Binder mutations at the PLAT domain of Clostridium perfringens phospholipase C

The target was the PLAT domain of phospholipase C from Clostridium perfringens. The site lay almost entirely on loops, where acidic and aromatic side chains sat among stretches of exposed backbone.

Target sequence: KELVAYISTSGEKDAGTDDYMYFGIKTKDGKTQEWEMDNPGNDFMTGSKDTYTFKLKDENLKIDDIQNMWIRKRKYTAFPDAYKPENIKIIANGKVVVDKDINEWISGNSTYNIK

Starting minibinder, 87 residues: SLKEAVEAMKRVIKAKFAEYGAQLDELKDSGKKFDVKEVISQLRVVYRKYIRKLGKLKSFKELYEYRNDYIEMSKEFKSIVDKVRSQ

Two binder helices faced three parts of the target: D18 and the strand residue Y20, a loop running from D38 to M45, and another from Y76 to D81. All structures described here were computed rather than measured, and each outcome reflected how favorably a prediction rated that variant's interface. Every trial mutated the best binder so far, called the parent sequence, and was compared with it.

1. D25E/I51K ranked far worse than the starting sequence. On binder helix 1, D25 had rested against target F79, while I51 on helix 2 had covered target G41 and N42. The variant could not be placed reliably on the target. Putting a charge where isoleucine had fitted may have been costly, but the two mutations were not separated.

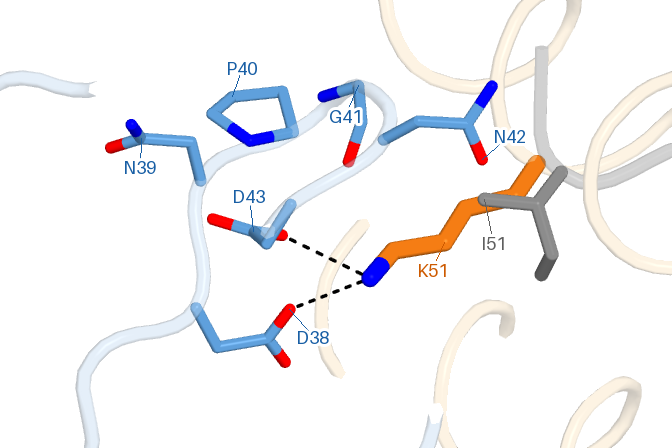
I51K beside target residues D38 to D43, with the old side chain in gray, the new one in orange and the target's residues in blue. In every panel, a dashed line is a polar contact in that particular model; a bond that most other predictions lack is treated as absent in the text.

2. K14R/A18N was predicted to be severely damaging. Binder K14 had hydrogen-bonded to the backbone of target D18 and lain against Y20 and Y76, while binder A18 only grazed target Y76 and T77. Both replacements were larger and might have crowded the tyrosines, although no dependable complex emerged to show this.

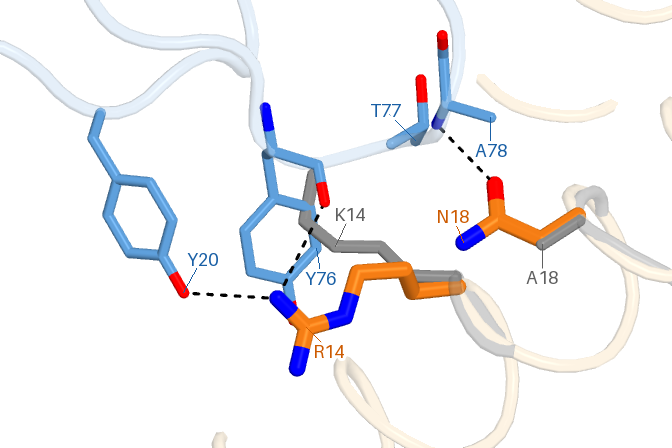
K14R/A18N with target Y20, Y76, T77 and A78.

3. K14R/F17T/D29K/I40P came out far behind in the prediction, with its position on the target uncertain. Besides altering K14, it removed the binder ring that had met target Y76 and T77 and replaced an isoleucine touching target F79. Binder D29 had made no lasting contact. Proline lacks the backbone hydrogen that a helix uses for bonding, making I40P one plausible cause among several.

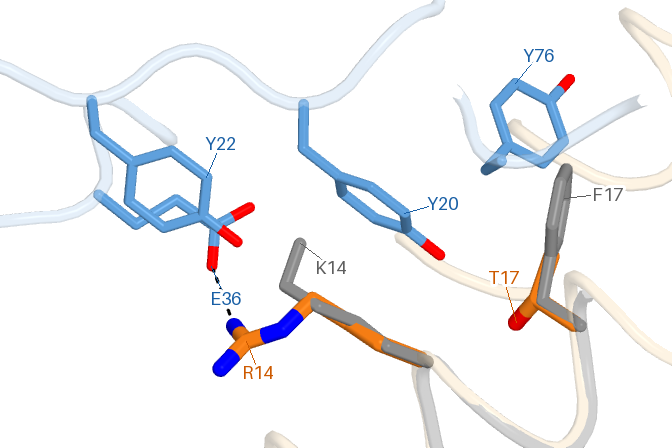
K14R/F17T near target Y20, Y22, E36 and Y76.

4. E7Y outperformed the parent sequence in silico and replaced it. The glutamate on helix 1 had held a negative charge close to target D38. Tyrosine instead hydrogen-bonded to that residue's backbone and lay along target D38, N39 and P40. Relief of repulsion and added packing probably both helped. Farther along the helix, binder A18 settled against target Y76 and T77, and binder D25 reached target A78.

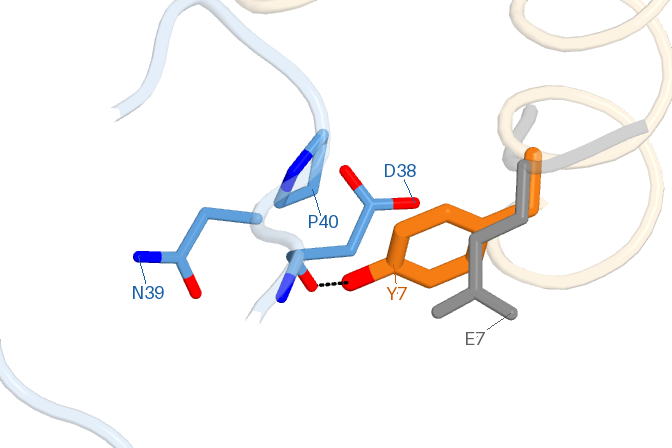
E7Y beside target D38, N39 and P40.

5. V6M was predicted to be tolerated, ranking about level with the parent sequence, and was not kept. Methionine on helix 1 touched target P40 just as valine had, suggesting that either nonpolar side chain sufficed. New contacts from binder K3 to target P40 and from the backbone of binder R52 to target N42 brought no evident benefit.

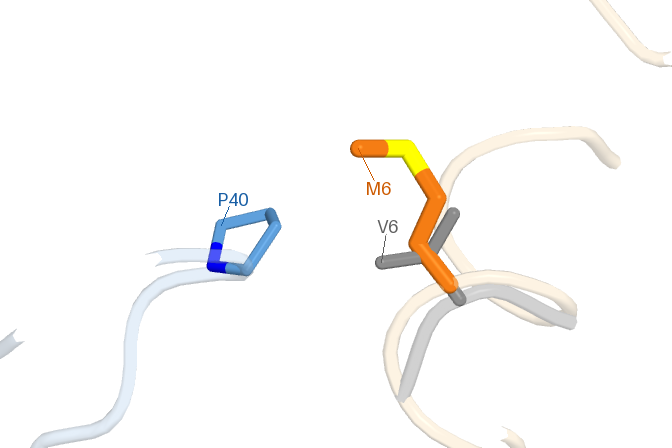
V6M next to target P40.

6. K10W/R52T underperformed by a wide margin in silico and yielded no trustworthy arrangement of the complex. From helix 1, K10 had formed salt bridges with target D38 and D43 and hydrogen bonds to the backbone of N39 and G41. A bulky, neutral tryptophan could hardly reproduce that network. Since binder R52 had only brushed target N42, losing the lysine was the likelier cause.

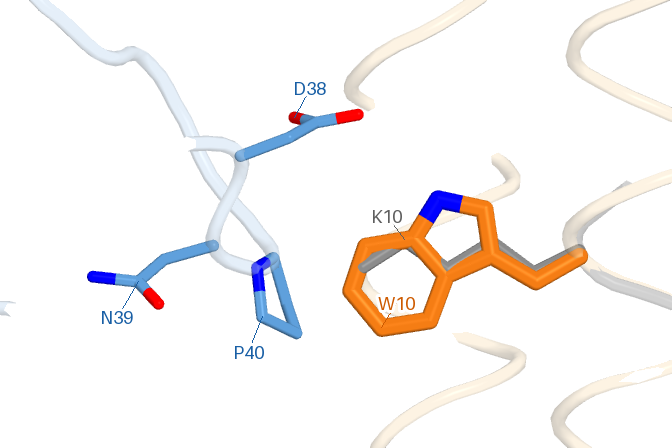
K10W with target D38, N39 and P40.

7. I51S ranked worse. Isoleucine's packing against target G41 and N42 gave way to hydrogen bonds from serine to N42 and the G41 backbone. Target P40 also lost binder V6 while gaining binder K3. Polar groups must give up water to bond with each other, so the new bonds may not have repaid the loss of nonpolar cover.

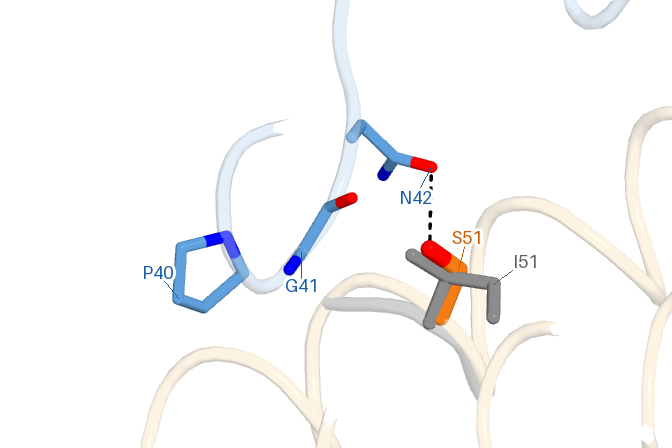
I51S beside target P40, G41 and N42.

8. K14R came out behind in the prediction. Arginine preserved the hydrogen bond to the target's D18 backbone and the contacts with Y20 and Y76, and even added a salt bridge to target E36. Binder A18, however, lost touch with target T77. These contacts did not readily explain the decline, but the result suggested that K14R had contributed in trials 2 and 3.

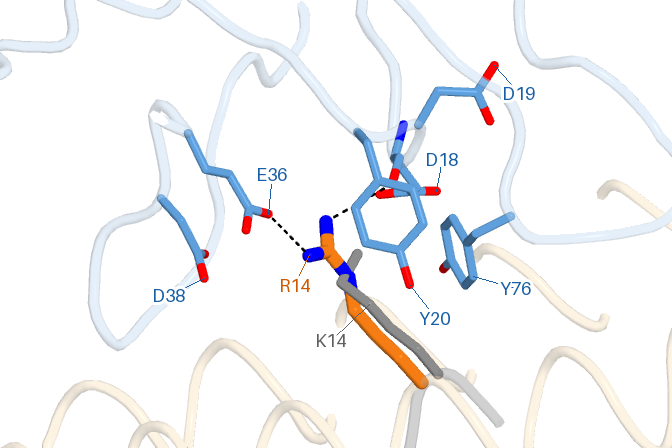
K14R among target D18, Y20, E36 and Y76.

9. F17Y/A18W was predicted to be strongly damaging. Binder residue 17 left target Y76 and T77 for D18 and F79, hydrogen-bonding to D18, while the tryptophan spread over target Y76, T77 and A78. New hydrogen bonds formed to target Y20 and Y76, but F79 lost its contacts with binder L24, D25 and R44. The added bulk seemed to have disturbed the fit around that ring.

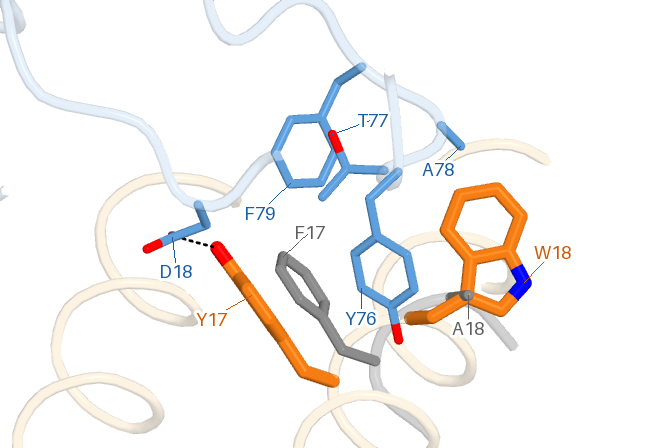
F17Y/A18W with target D18 and Y76 to F79.

10. D25Q/V36L/Q42E/Y47F ranked slightly worse. Binder positions 25 and 36 no longer held target F79, and binder position 42 remained without a regular partner. Phenylalanine at 47 met target D18 as tyrosine had. Binder A18 and L24 also lost packing, which new contacts from binder F17 and R44 to target F79, and a salt bridge from R44 to target D18, may have partly offset.

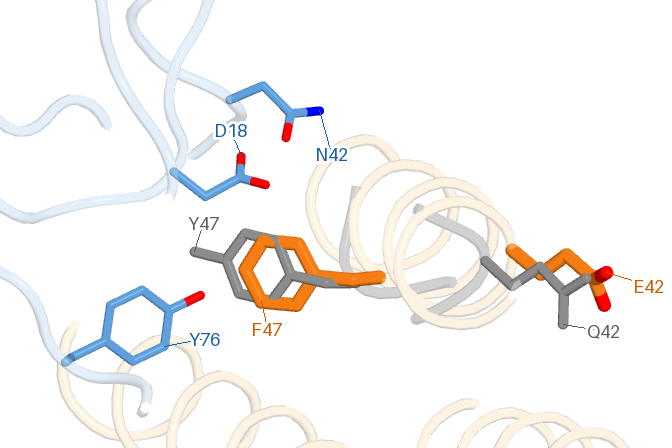
Q42E/Y47F shown with target D18, N42 and Y76.

11. K14M/F17M/A18F/R44H fell far behind in the prediction. The three helix 1 positions had all touched target Y76, and R44 on helix 2 had bonded to target D81 and the F79 backbone. The binder now sat differently, with all the replacements facing the target's D38 to N42 stretch. Removing two positive charges may have undermined the original placement on this acidic site.

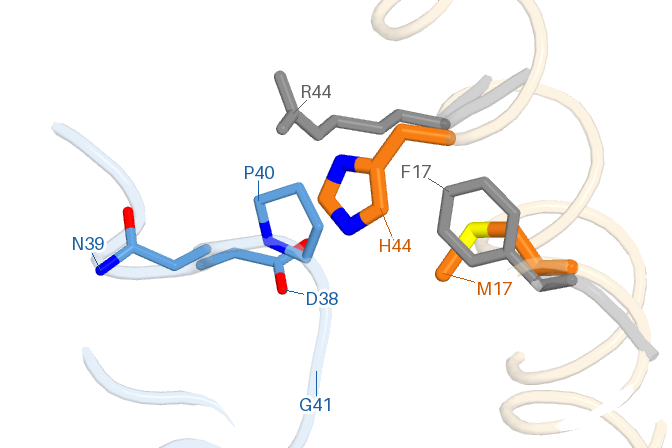
F17M/R44H with target D38 to G41.

12. K3V/G21M was predicted to be advantageous, and the variant became the parent sequence. Glycine on helix 1 had scarcely reached target A78 and F79, whereas methionine packed against T77 and F79. Binder position 3 had no consistent contact before or after, so filling space at 21 was the likelier explanation, though it was not tested alone. Meanwhile, binder R52 gained a backbone hydrogen bond to target N42, and binder K14 lost its bond to target D18.

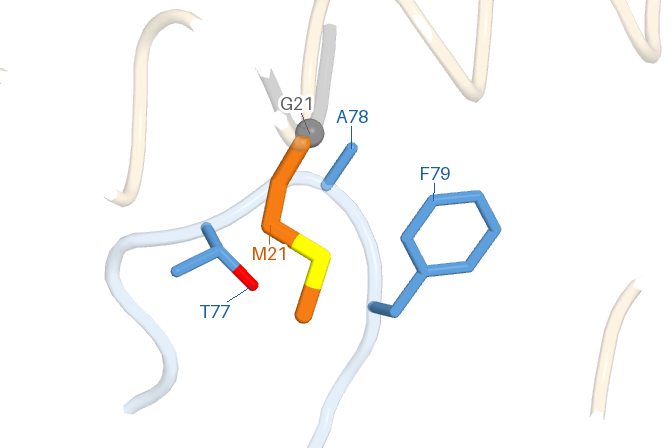
G21M beside target T77, A78 and F79.

13. V6M/Y7K/D25A/I40V ranked about the same, leaving the parent sequence in place. Lysine at 7 reproduced tyrosine's contacts with target D38, N39 and P40, suggesting that an aromatic ring was not essential there. Binder M6 still met target P40, and the smaller A25 and V40 still reached target F79. Gains elsewhere, including a salt bridge from binder R11 to target E36, may have balanced contacts lost by binder K10, R44 and R48.

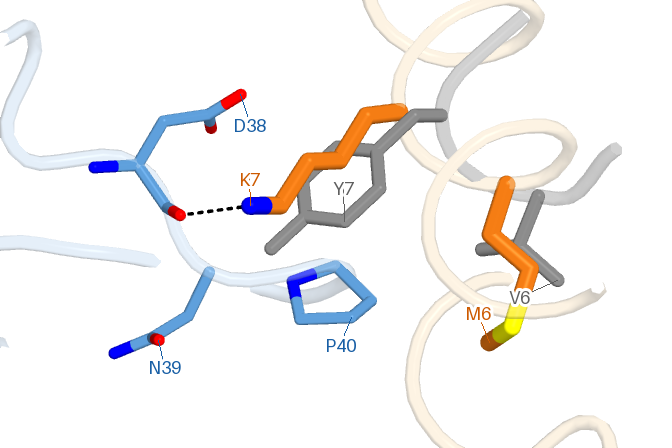
V6M/Y7K along target D38, N39 and P40.

14. K10N/D25I/I40W/R44H ranked far worse, and the prediction settled on no convincing complex. The mutations removed the binder charges that had paired with target D38, D43 and D81, and changed two side chains bordering target F79, one to a much larger tryptophan. Lost salt bridges or crowding could each have been responsible.

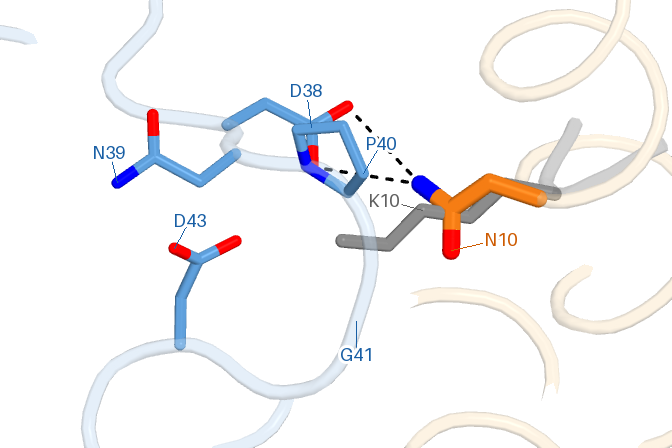
K10N among target D38 to G41 and D43.

15. V6M/F17H/I40V/R52G came out slightly ahead in the prediction, and all four mutations were carried forward. Histidine gave up phenylalanine's contact with target T77 but stayed against Y76 and added a hydrogen bond to it. Binder M6 and V40 maintained packing on target P40 and F79, respectively, while binder G52 lost the backbone bond to target N42. Binder K14 regained its bond to target D18, and binder V36 met target F79. The small gain could not be assigned to one mutation.

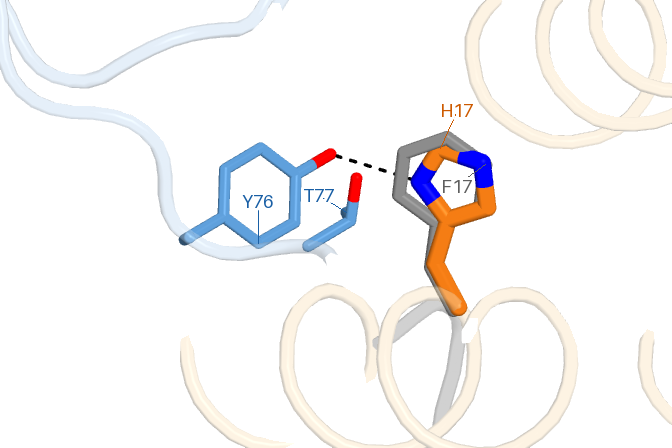
F17H beside target Y76 and T77.

16. H17V/Y47I underperformed the new parent sequence in silico. Valine still touched target Y76 but could not hydrogen-bond to it, and isoleucine hardly reached target D18, against which the tyrosine had rested. Binder R48 also lost its salt bridge to target D81. Both replacements branched close to the backbone and may have lacked the reach of the rings they replaced.

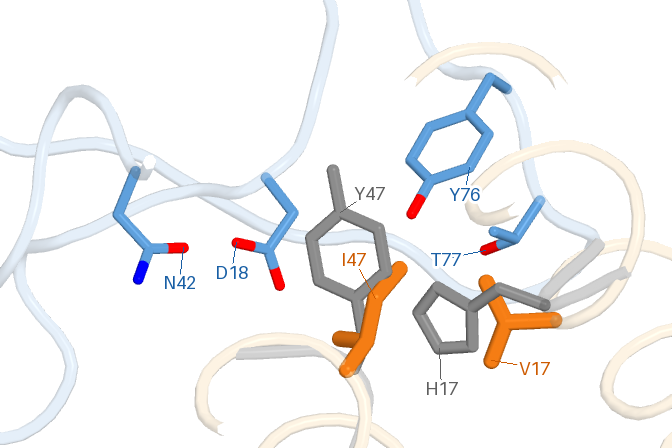
H17V/Y47I with target D18, N42, Y76 and T77.

17. R44N was predicted to be mildly damaging. Arginine had paired with target D81 and hydrogen-bonded to the backbone of F79 and P80, whereas the short, neutral asparagine only skimmed target D18 and D81. The penalty was small for such a loss, suggesting that this arginine was helpful without being indispensable.

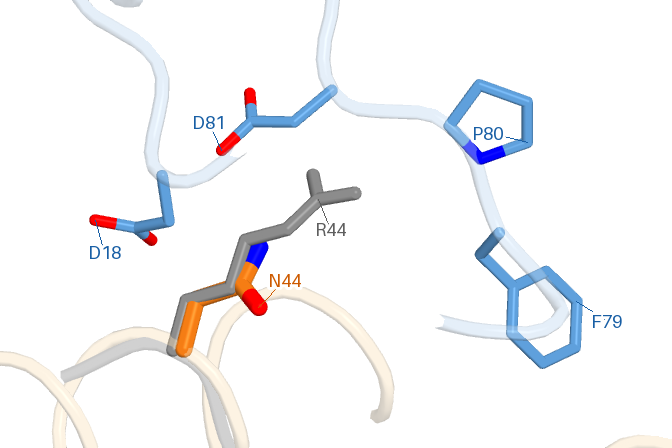
R44N near target D18, F79, P80 and D81.

18. H17I/M21L/R44K/L54I ranked far worse. Isoleucine at 17 lost the hydrogen bond to target Y76, and lysine at 44 formed salt bridges with target D18 and D81 but lacked arginine's backbone bonds. Binder L21 retained contact with target T77 and F79, and position 54 stayed at the fringe of target P40. Binder K14 also let go of target D18 and Y20 while gaining a backbone bond to Y76. Several modest disturbances may have added up.

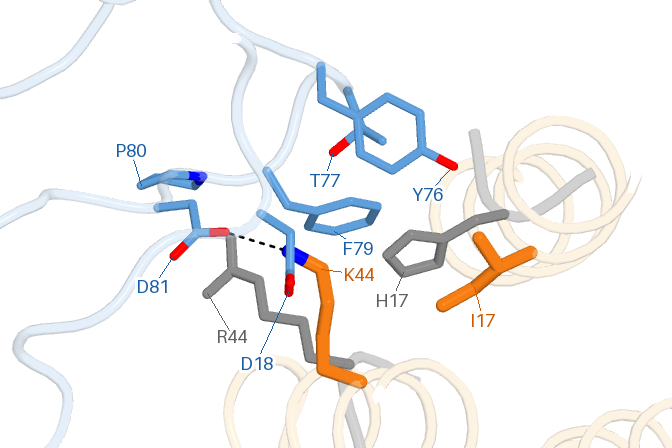
H17I/R44K with target D18, Y76, T77 and F79 to D81.

The best design overall came from trial 15. It carried K3V/V6M/E7Y/F17H/G21M/I40V/R52G and ranked far better than the start, with a confidently predicted interface.

Final sequence: SLVEAMYAMKRVIKAKHAEYMAQLDELKDSGKKFDVKEVVSQLRVVYRKYIGKLGKLKSFKELYEYRNDYIEMSKEFKSIVDKVRSQ

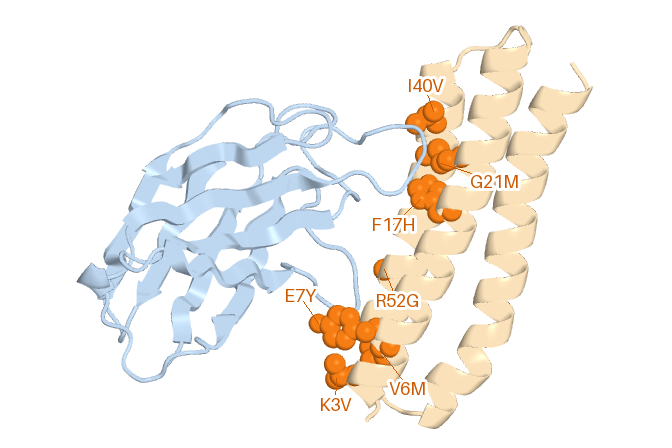
The final complex, with the target in pale blue, the binder in pale orange and the side chains that differ from the start as orange spheres.

At the target's D38 to M45 loop, the predictions favored lysine at binder position 10, able to reach both acidic side chains and backbone, and a long, nonacidic residue at 7. Tyrosine there was the only gain traced to a single mutation, although lysine appeared acceptable in combination. Nonpolar binder side chains completed this region, with valine or methionine at 6 and isoleucine at 51.

Around target D18, Y20 and Y76, the preferred binder had lysine at 14, a small alanine at 18, histidine or phenylalanine at 17, and an aromatic residue at 47. Target F79 was best surrounded by methionine at binder position 21 together with L24, D25, V36 and valine or isoleucine at 40. Binder arginines at 44 and 48 supplied positive charge near target D81 and D18.

The predictions argued against an acid beside target D38, arginine at binder position 14 and serine at 51. Variants that replaced K10, enlarged A18, or put proline or tryptophan at binder position 40 all ranked far worse, though always with other mutations present. An extra hydrogen bond or salt bridge did not ensure a better ranking, and the favored designs added contact while largely preserving the existing fit.